Nanobody replacements at the surface of a Chloroflexota nucleotidyltransferase

A tryptophan at the end of a strand, followed directly by another in a loop, is the most distinctive feature of this site on a nucleotidyltransferase from Chloroflexota. The sequence used may be just one domain of the protein. Every structure and binding effect described here is computed, and none is measured.

Target sequence: MTRLLGRLPRIEVDCDALGRPSRLRWEGWSEPVEVCNQWRVEEAWWRHPIQRDYYKVAGPRLLALVYRDGVDGTWHLERVYD

Starting nanobody (VHH): QVKLQESGGGLVQPGGSLRLSCASSVPIDYIDAMGWYRQAPGKQRELVAGIHSSGITDYADSVKGRFTISRDDAKNTVFLQMNSLTTEDTAVYYCNAFSIRGGRRYDYWGQGTQVTVSS

In silico complex, binder last:
Amino acid sequence: MTRLLGRLPRIEVDCDALGRPSRLRWEGWSEPVEVCNQWRVEEAWWRHPIQRDYYKVAGPRLLALVYRDGVDGTWHLERVYD
Amino acid sequence: QVKLQESGGGLVQPGGSLRLSCASSVPIDYIDAMGWYRQAPGKQRELVAGIHSSGITDYADSVKGRFTISRDDAKNTVFLQMNSLTTEDTAVYYCNAFSIRGGRRYDYWGQGTQVTVSS
Repeated sequence: MTRLLGRLPRIEVDCDALGRPSRLRWEGWSEPVEVCNQWRVEEAWWRHPIQRDYYKVAGPRLLALVYRDGVDGTWHLERVYD
Repeated sequence: QVKLQESGGGLVQPGGSLRLSCASSVPIDYIDAMGWYRQAPGKQRELVAGIHSSGITDYADSVKGRFTISRDDAKNTVFLQMNSLTTEDTAVYYCNAFSIRGGRRYDYWGQGTQVTVSS
């Protein structure tokens, strides 16, 4: 079922001492990663902030784009690259 | 390319009601927020009502208690129920969807639907 409104899939992320992703976890699946690029997005929709820390990460079997929501601290998977 | 389509506008007498609908003509997922804006001739476009992906809704002060935004995930549609309409509500109403993808902001707009409140 396709939903018009919704958040990108939530994932669990282990971080290093600097707060950067070191491992992604997804439904019993787990993979170590290294950060290739990172950047921060700060936007607003009317009266509501949108803050995200983006990380492009690479592991043995994946290259992915993930972000941490700056408002509630949750992590989301935005894209898996081929 | 996301295209939004509004429907439900028209002519109504003061005190009447209308229900606006907004749907996408192509499948889209994970929109961060949707809202209704309106623009009367010679006026700036203003936010009327919005709904976030978190479920939080918000309204302009001028419509609180009279308008209700809602969604029907089964029909992939967002609605604006407009009650107790006055001539001050006359405007073109636009549906907007907002998302952040790859760190970039995208806004999608409908073509607009005219609402006219007149005796």

Numbering is sequential along each chain, with no antibody scheme. In the starting model, the binder's CDR1 lies along the target's N-terminal stretch and reaches target W45 and R52. CDR2 meets target W46, R47 and H48, while CDR3 crosses the strands bearing target E43, I50 and E78. Replacements are always in the binder, and each variant is built on and compared with the baseline, the best design so far.

1. Is binding worse or better with D58→L, Y59→L and R105→N? Much worse, by prediction. In the baseline, binder D58 forms a salt bridge with target R47 and a hydrogen bond with H48, Y59 grazes the same loop, and binder R105 pairs with target E43. The variant has no reliable pose. Lost charge pairing is a plausible cause, though the replacements cannot be judged separately.

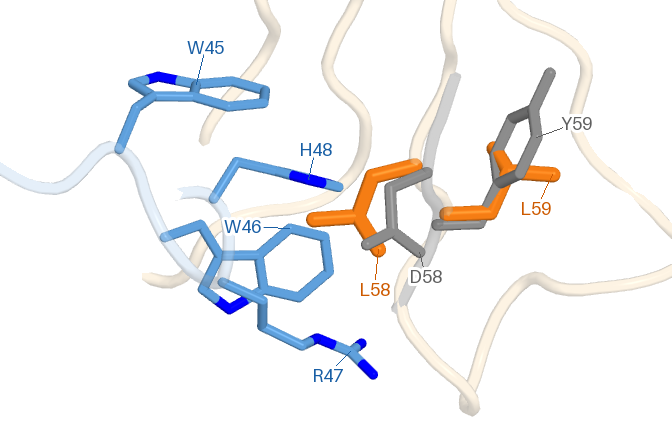
D58→L and Y59→L are overlaid on the baseline pose near target W45, W46, R47 and H48, with old side chains gray, new ones orange and target residues blue. Each close-up shows one of several predicted models, with close polar atoms joined by dashes; the text counts only contacts that most of the models share.

2. What is the expected outcome of I31→G, D32→S and G35→V? Probably greatly diminished binding. Binder I31 rests on target L4 and L5, D32 forms a salt bridge with target R52, and G35 lies close to target W45. Glycine gives up a hydrophobic side chain, serine loses the charge and valine adds bulk. Any of these might explain why the model cannot place the variant with confidence.

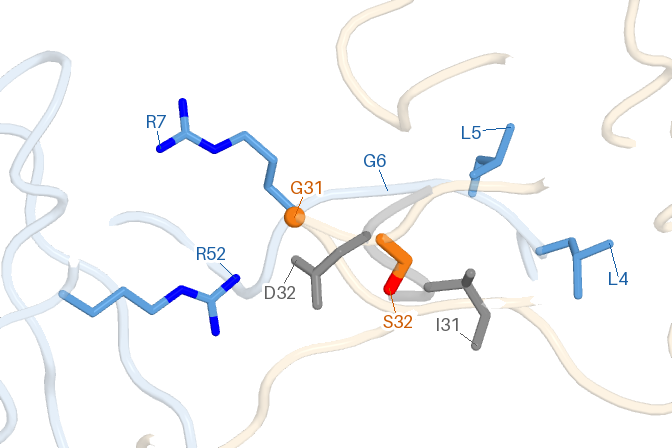
I31→G and D32→S are overlaid on the baseline pose near target L4, L5, G6, R7 and R52.

3. Is the I100→L variant a poorer binder than the baseline? No, it is predicted to bind better. Isoleucine in this CDR3 position lies against target V41, E43 and I50. Leucine lies against target E43 and R52, keeping the backbone hydrogen bond to R52. Branching farther from the backbone may suit the nonpolar stems of these charged residues. L100 is carried forward.

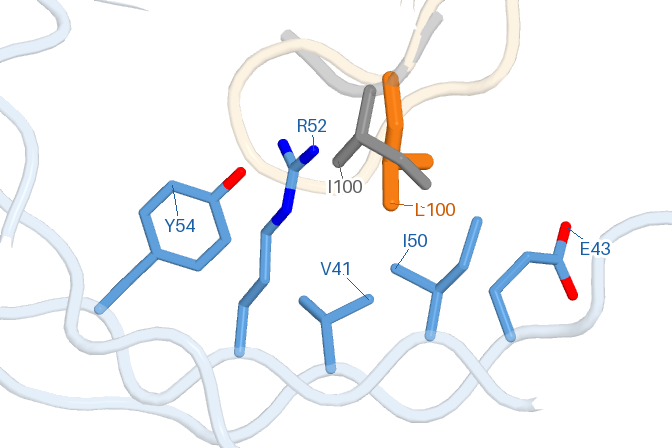
I100→L is shown with target V41, E43, I50, R52 and Y54.

4. Does the version with Y30→H, M34→L and G103→N bind better? No, predicted binding declines sharply. Binder Y30 covers target R7, L8 and P9, whereas histidine reaches only G6. L34 leaves target L4, and N103 finds no steady partner. The pose shifts and binder I28, D29 and I31 also lose contacts, suggesting that CDR1 sits less securely on the target.

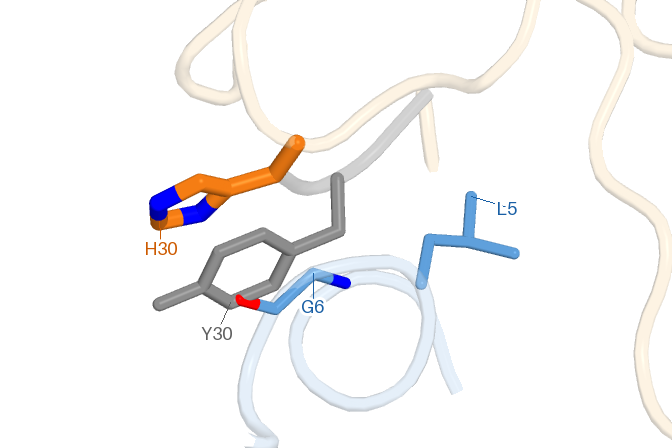
Y30→H is shown by target L5 and G6, with the old binder overlaid on the new pose.

5. Is the variant with P27→F, M34→Y and H52→L worth pursuing? Yes, it is modelled to bind better. Binder L52 keeps the histidine's contact with target W45 and adds H48, a reasonable setting for a hydrophobic side chain. Y34 meets target L5 instead of L4, while F27, like the proline, has no steady contact. Binder L47 also gains target W45, although CDR1 loses some N-terminal contacts. The credit cannot be divided, and all three replacements enter the baseline.

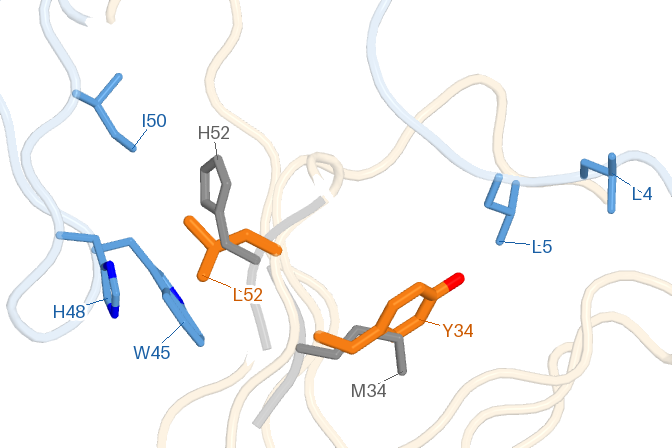
H52→L and M34→Y are shown with target L4, L5, W45, H48 and I50.

6. Is binding worse or better with S53→R, Y59→H and R101→L? Neither; the prediction is about the same. Binder S53 touches target G6 and R7. Arginine reaches target R7 and L8 and hydrogen-bonds to Y67, but brings a positive charge near target R52, which may offset the gain. H59 preserves a backbone hydrogen bond to target R47, and L101 still touches target E78. The baseline stays.

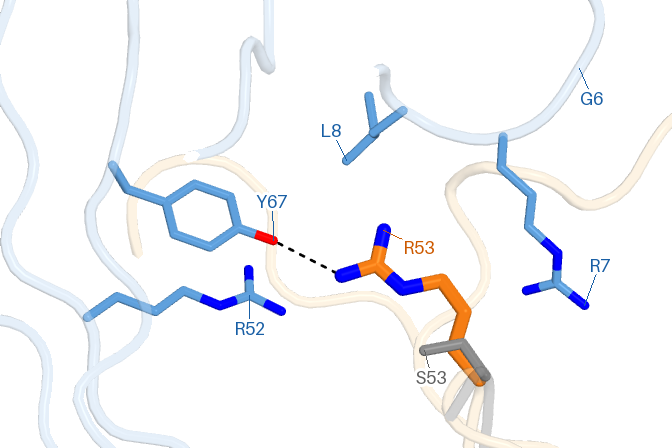
S53→R is shown with target G6, R7, L8, R52 and Y67.

7. What is the expected outcome of S53→R, Y59→H and S99→L? Probably improved binding. Binder R53 now hydrogen-bonds to target H76 as well as Y67 and lies against L8, still near the like charge of target R52. H59 keeps its backbone bond, and binder F27 gains target R7. Neither serine nor leucine at 99 contacts the target steadily, so any effect there is presumably indirect. The three replacements are carried forward together.

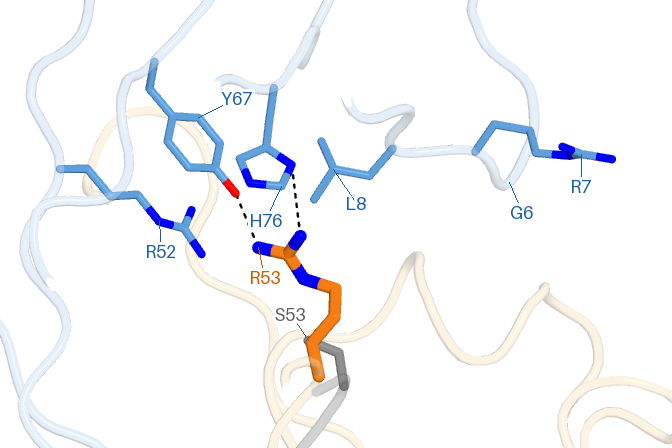
S53→R is shown with target G6, R7, L8, R52, Y67 and H76.

8. Is the variant with D29→E, R101→L and G103→S a poorer binder? No, it is predicted to be equivalent. The longer E29 reaches target P9, L101 keeps target E78 while removing a charge near target R52, and S103 only brushes the surface. Binder F27 and R53 meanwhile lose contact with target R7 and L8, respectively. Gains and losses may cancel, and the baseline is retained.

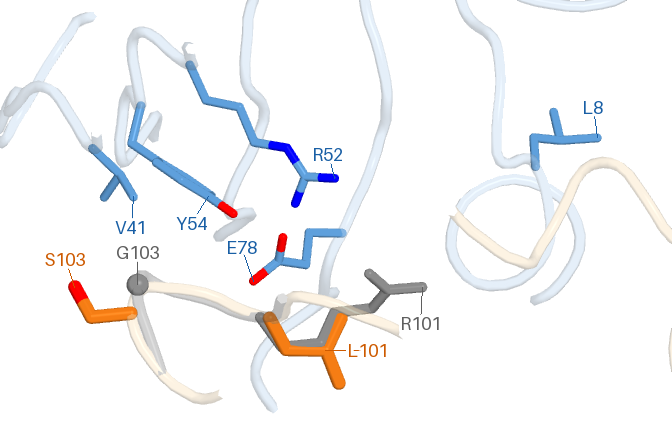
R101→L and G103→S are shown with target L8, V41, R52, Y54 and E78.

9. Does R101→L alone improve binding? No, computed binding is on a par. Both side chains lie against target E78, and relieving the like-charge approach to target R52 brings no evident benefit. This position seems not to depend on charge. Binder R101 stays.

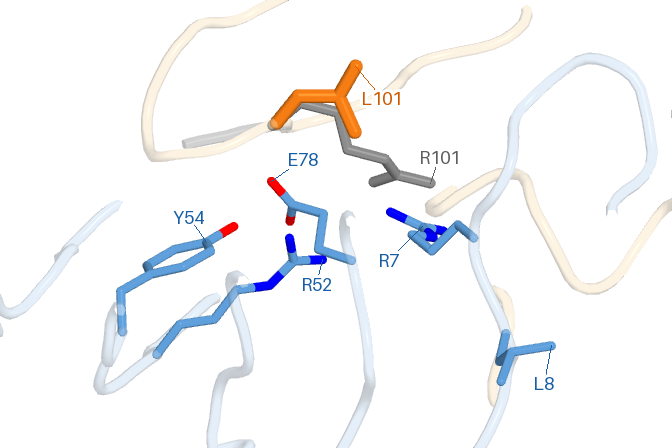
R101→L is shown with target R7, L8, R52, Y54 and E78.

10. Is the variant with Y30→F, L52→F and F98→L worth pursuing? No, it is predicted to bind worse. Without the hydroxyl, binder F30 only skims target G6 and R7. F52 keeps the leucine's contacts with target W45 and H48, while L98 holds W45 but loses target I50. Thinner packing at 30 or 98 could be responsible, despite some new contacts elsewhere.

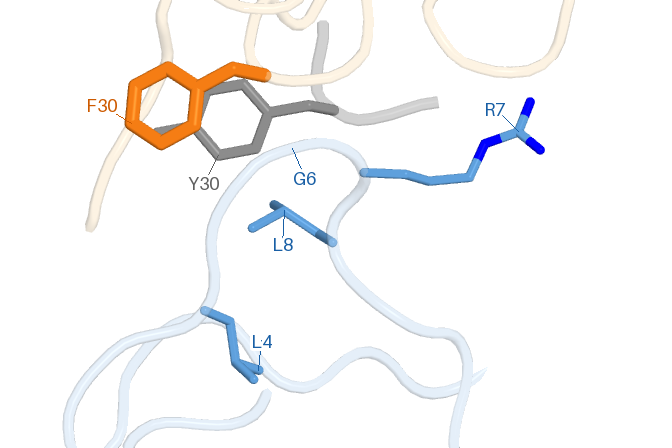
Y30→F is shown with target L4, G6, R7 and L8.

11. Is binding worse or better with F98→Y? Neither, according to the model. Tyrosine spans target W45 and I50 as phenylalanine does, so either ring seems to fit. Binder R105 loses its bonds to target E43 and A44 without a net penalty. The baseline keeps F98.

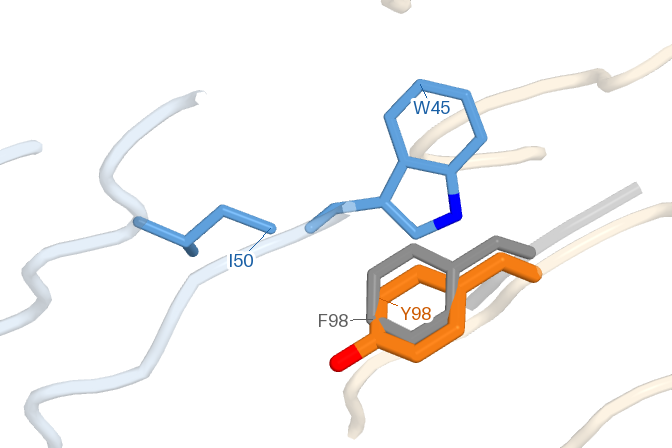
F98→Y is shown with target W45 and I50.

12. What is the expected outcome of F27→E, D32→Y and L100→H? Probably severely diminished binding. E27 loses target R7, and the nanobody adopts a different pose, with Y32 and H100 both meeting target K56 and L63. Binder positions 32 and 100 both engage target R52 in the baseline, so changing them together may remove what holds the original pose.

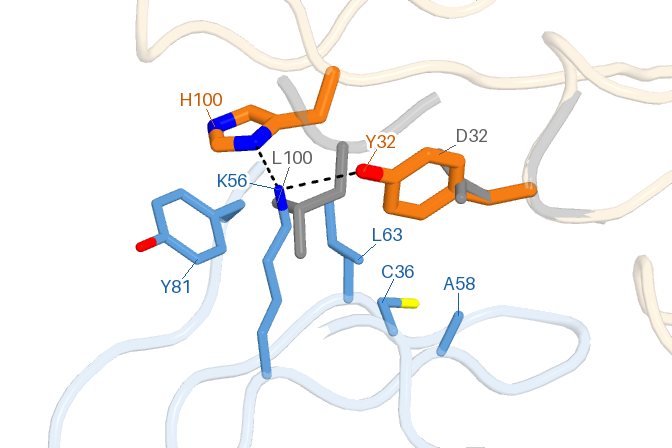
L100→H and D32→Y are shown with target C36, K56, A58, L63 and Y81, with the old binder overlaid on the new pose.

13. Is the variant with F27→Y, Y30→G and R101→F a poorer binder? Yes, a far poorer one in the prediction. Neither Y27 nor G30 keeps steady contact with the target's G6–R7 loop, and binder R53 loses target L8. F101 still touches target E78. Lost aromatic cover over the loop is the likeliest explanation, though it is not tested alone.

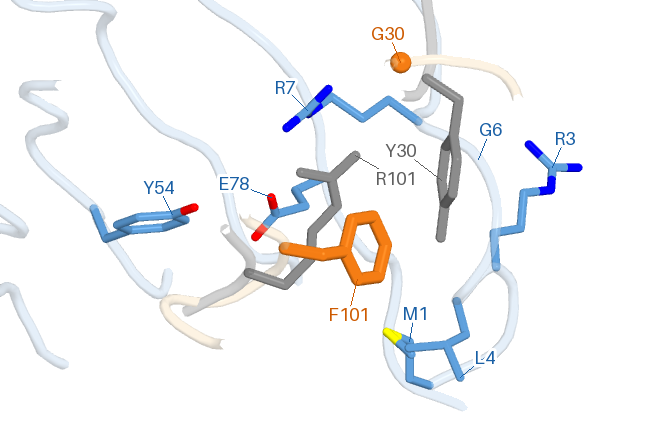
R101→F and Y30→G are shown with target L4, G6, R7, Y54 and E78.

14. Does the version with Y30→F, D32→T and F98→L bind better? No, predicted binding falls steeply, and no dependable pose emerges. Variant 10 carries the same replacements at 30 and 98 and still finds a pose. That casts suspicion on binder T32, which cannot form the salt bridge with target R52.

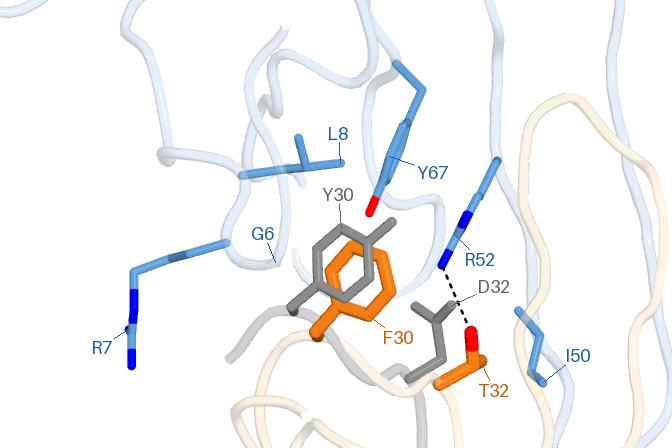
Y30→F and D32→T are shown with target G6, R7, L8, I50, R52 and Y67.

15. Is the variant with G50→A, I51→Y and F98→M worth pursuing? No, it is expected to bind far worse. Binder A50 presses on target W45 and W46, which glycine only grazes. Y51 has no steady target contact, and M98 keeps target W45 but loses target I50. Crowding by the tryptophans, a disturbed CDR2 or the missing ring at 98 could each contribute.

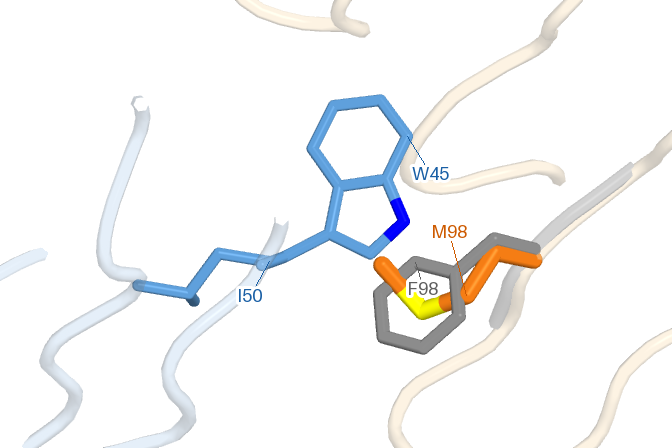
F98→M is shown with target W45 and I50.

16. Is binding worse or better with G35→E? Worse, by prediction. Glutamate adds a hydrogen bond and packing with target W45, which glycine hardly reaches. Yet binder L47 loses W45, L100 loses target I50, and R105 loses its bond to target A44. A charged side chain here probably displaces its neighbours and is costly to bury.

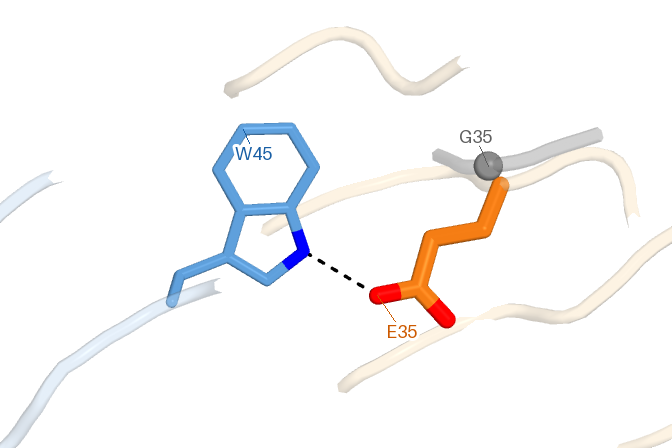
G35→E is shown with target W45.

17. What is the expected outcome of Y30→M, G35→P and L100→I? Probably much weaker binding. M30 keeps target G6 but loses R7, and P35 fills space beside target W45. I100 retains the backbone bond to target R52 but no longer lies against that residue. This undoes the replacement favored in variant 3, although the other two may share the cost.

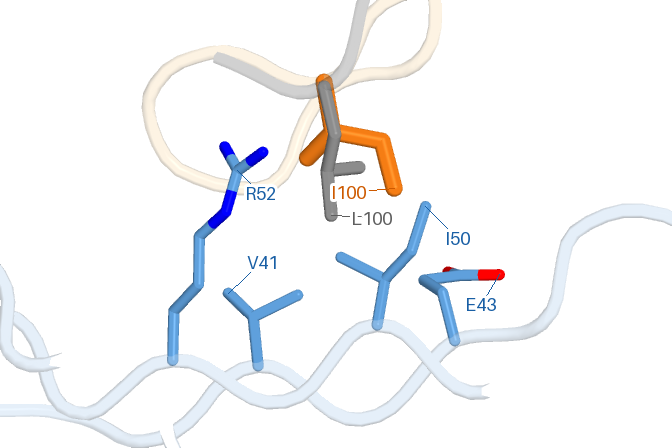
L100→I is shown with target V41, E43, I50 and R52.

18. Is the D32→T variant a poorer binder? Yes, it is predicted to be far poorer. This replacement alone leaves the model unable to settle on a pose. Threonine is close to aspartate in size but uncharged, so the salt bridge with target R52 appears central. Its loss also fits the declines in the variants carrying serine or tyrosine here.

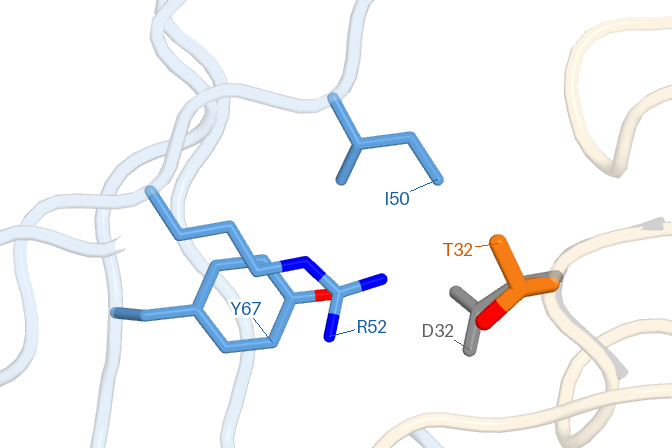
D32→T is overlaid on the baseline pose near target I50, R52 and Y67.

19. Does the version with A33→G, R53→T and F98→L bind better? No, computed binding declines greatly. G33 loses the methyl group that touches target W45. The short T53 meets target R7 but gives up L8 and the hydrogen bonds to Y67 and H76. L98 again loses target I50, and binder L47 leaves target W45. Several supports go at once, so none can be singled out.

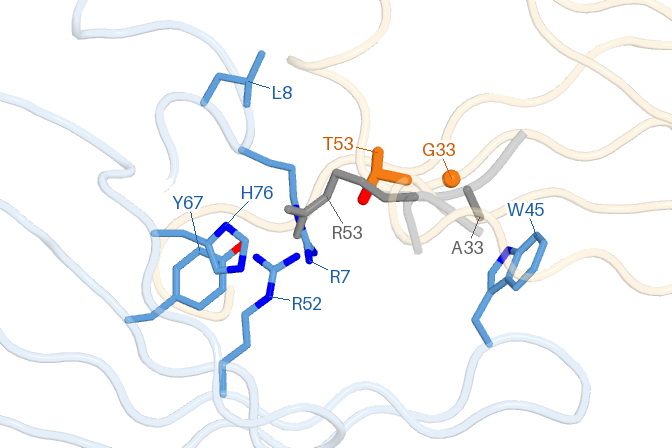
R53→T and A33→G are shown with target R7, L8, W45, R52, Y67 and H76.

The best design overall is variant 7, carrying P27→F, M34→Y, H52→L, S53→R, Y59→H, S99→L and I100→L. It is predicted to bind far better than the start, with a confidently modelled interface.

Final sequence: QVKLQESGGGLVQPGGSLRLSCASSVFIDYIDAYGWYRQAPGKQRELVAGILRSGITDHADSVKGRFTISRDDAKNTVFLQMNSLTTEDTAVYYCNAFLLRGGRRYDYWGQGTQVTVSS

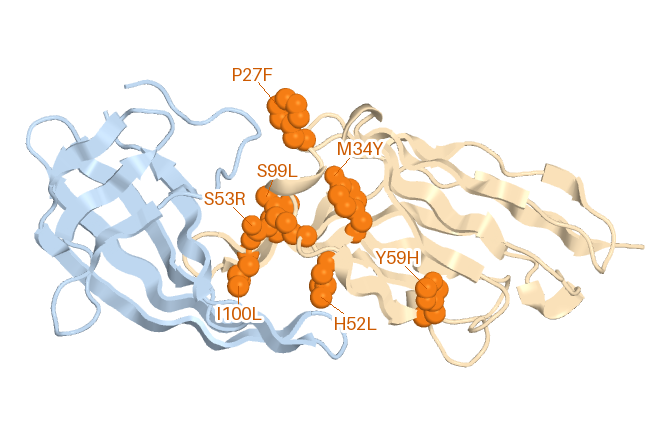
The whole final complex is shown with the target pale blue, the binder pale orange and side chains that differ from the start as orange spheres.

For this target, the predictions most clearly favor aspartate at binder position 32, paired with target R52, and leucine over isoleucine at 100, against target E43, I50 and R52. Around target W45 they favor nonpolar packing from binder A33, L47 and L52, an aromatic ring at 98 that also reaches target I50, and glycine at 35 to leave room.

Evidence from combined replacements also supports binder F27 and Y30 over the target's G6–R7 loop, R53 reaching target Y67 and H76, and D58 facing target R47 and H48. Binder position 101 accepts arginine or leucine.

The predictions argue against removing the charge at 32, adding side chains at 35, and trading the rings at 30 and 98 for nonaromatic residues. An extra contact is not worth having if it unsettles the packing around target W45.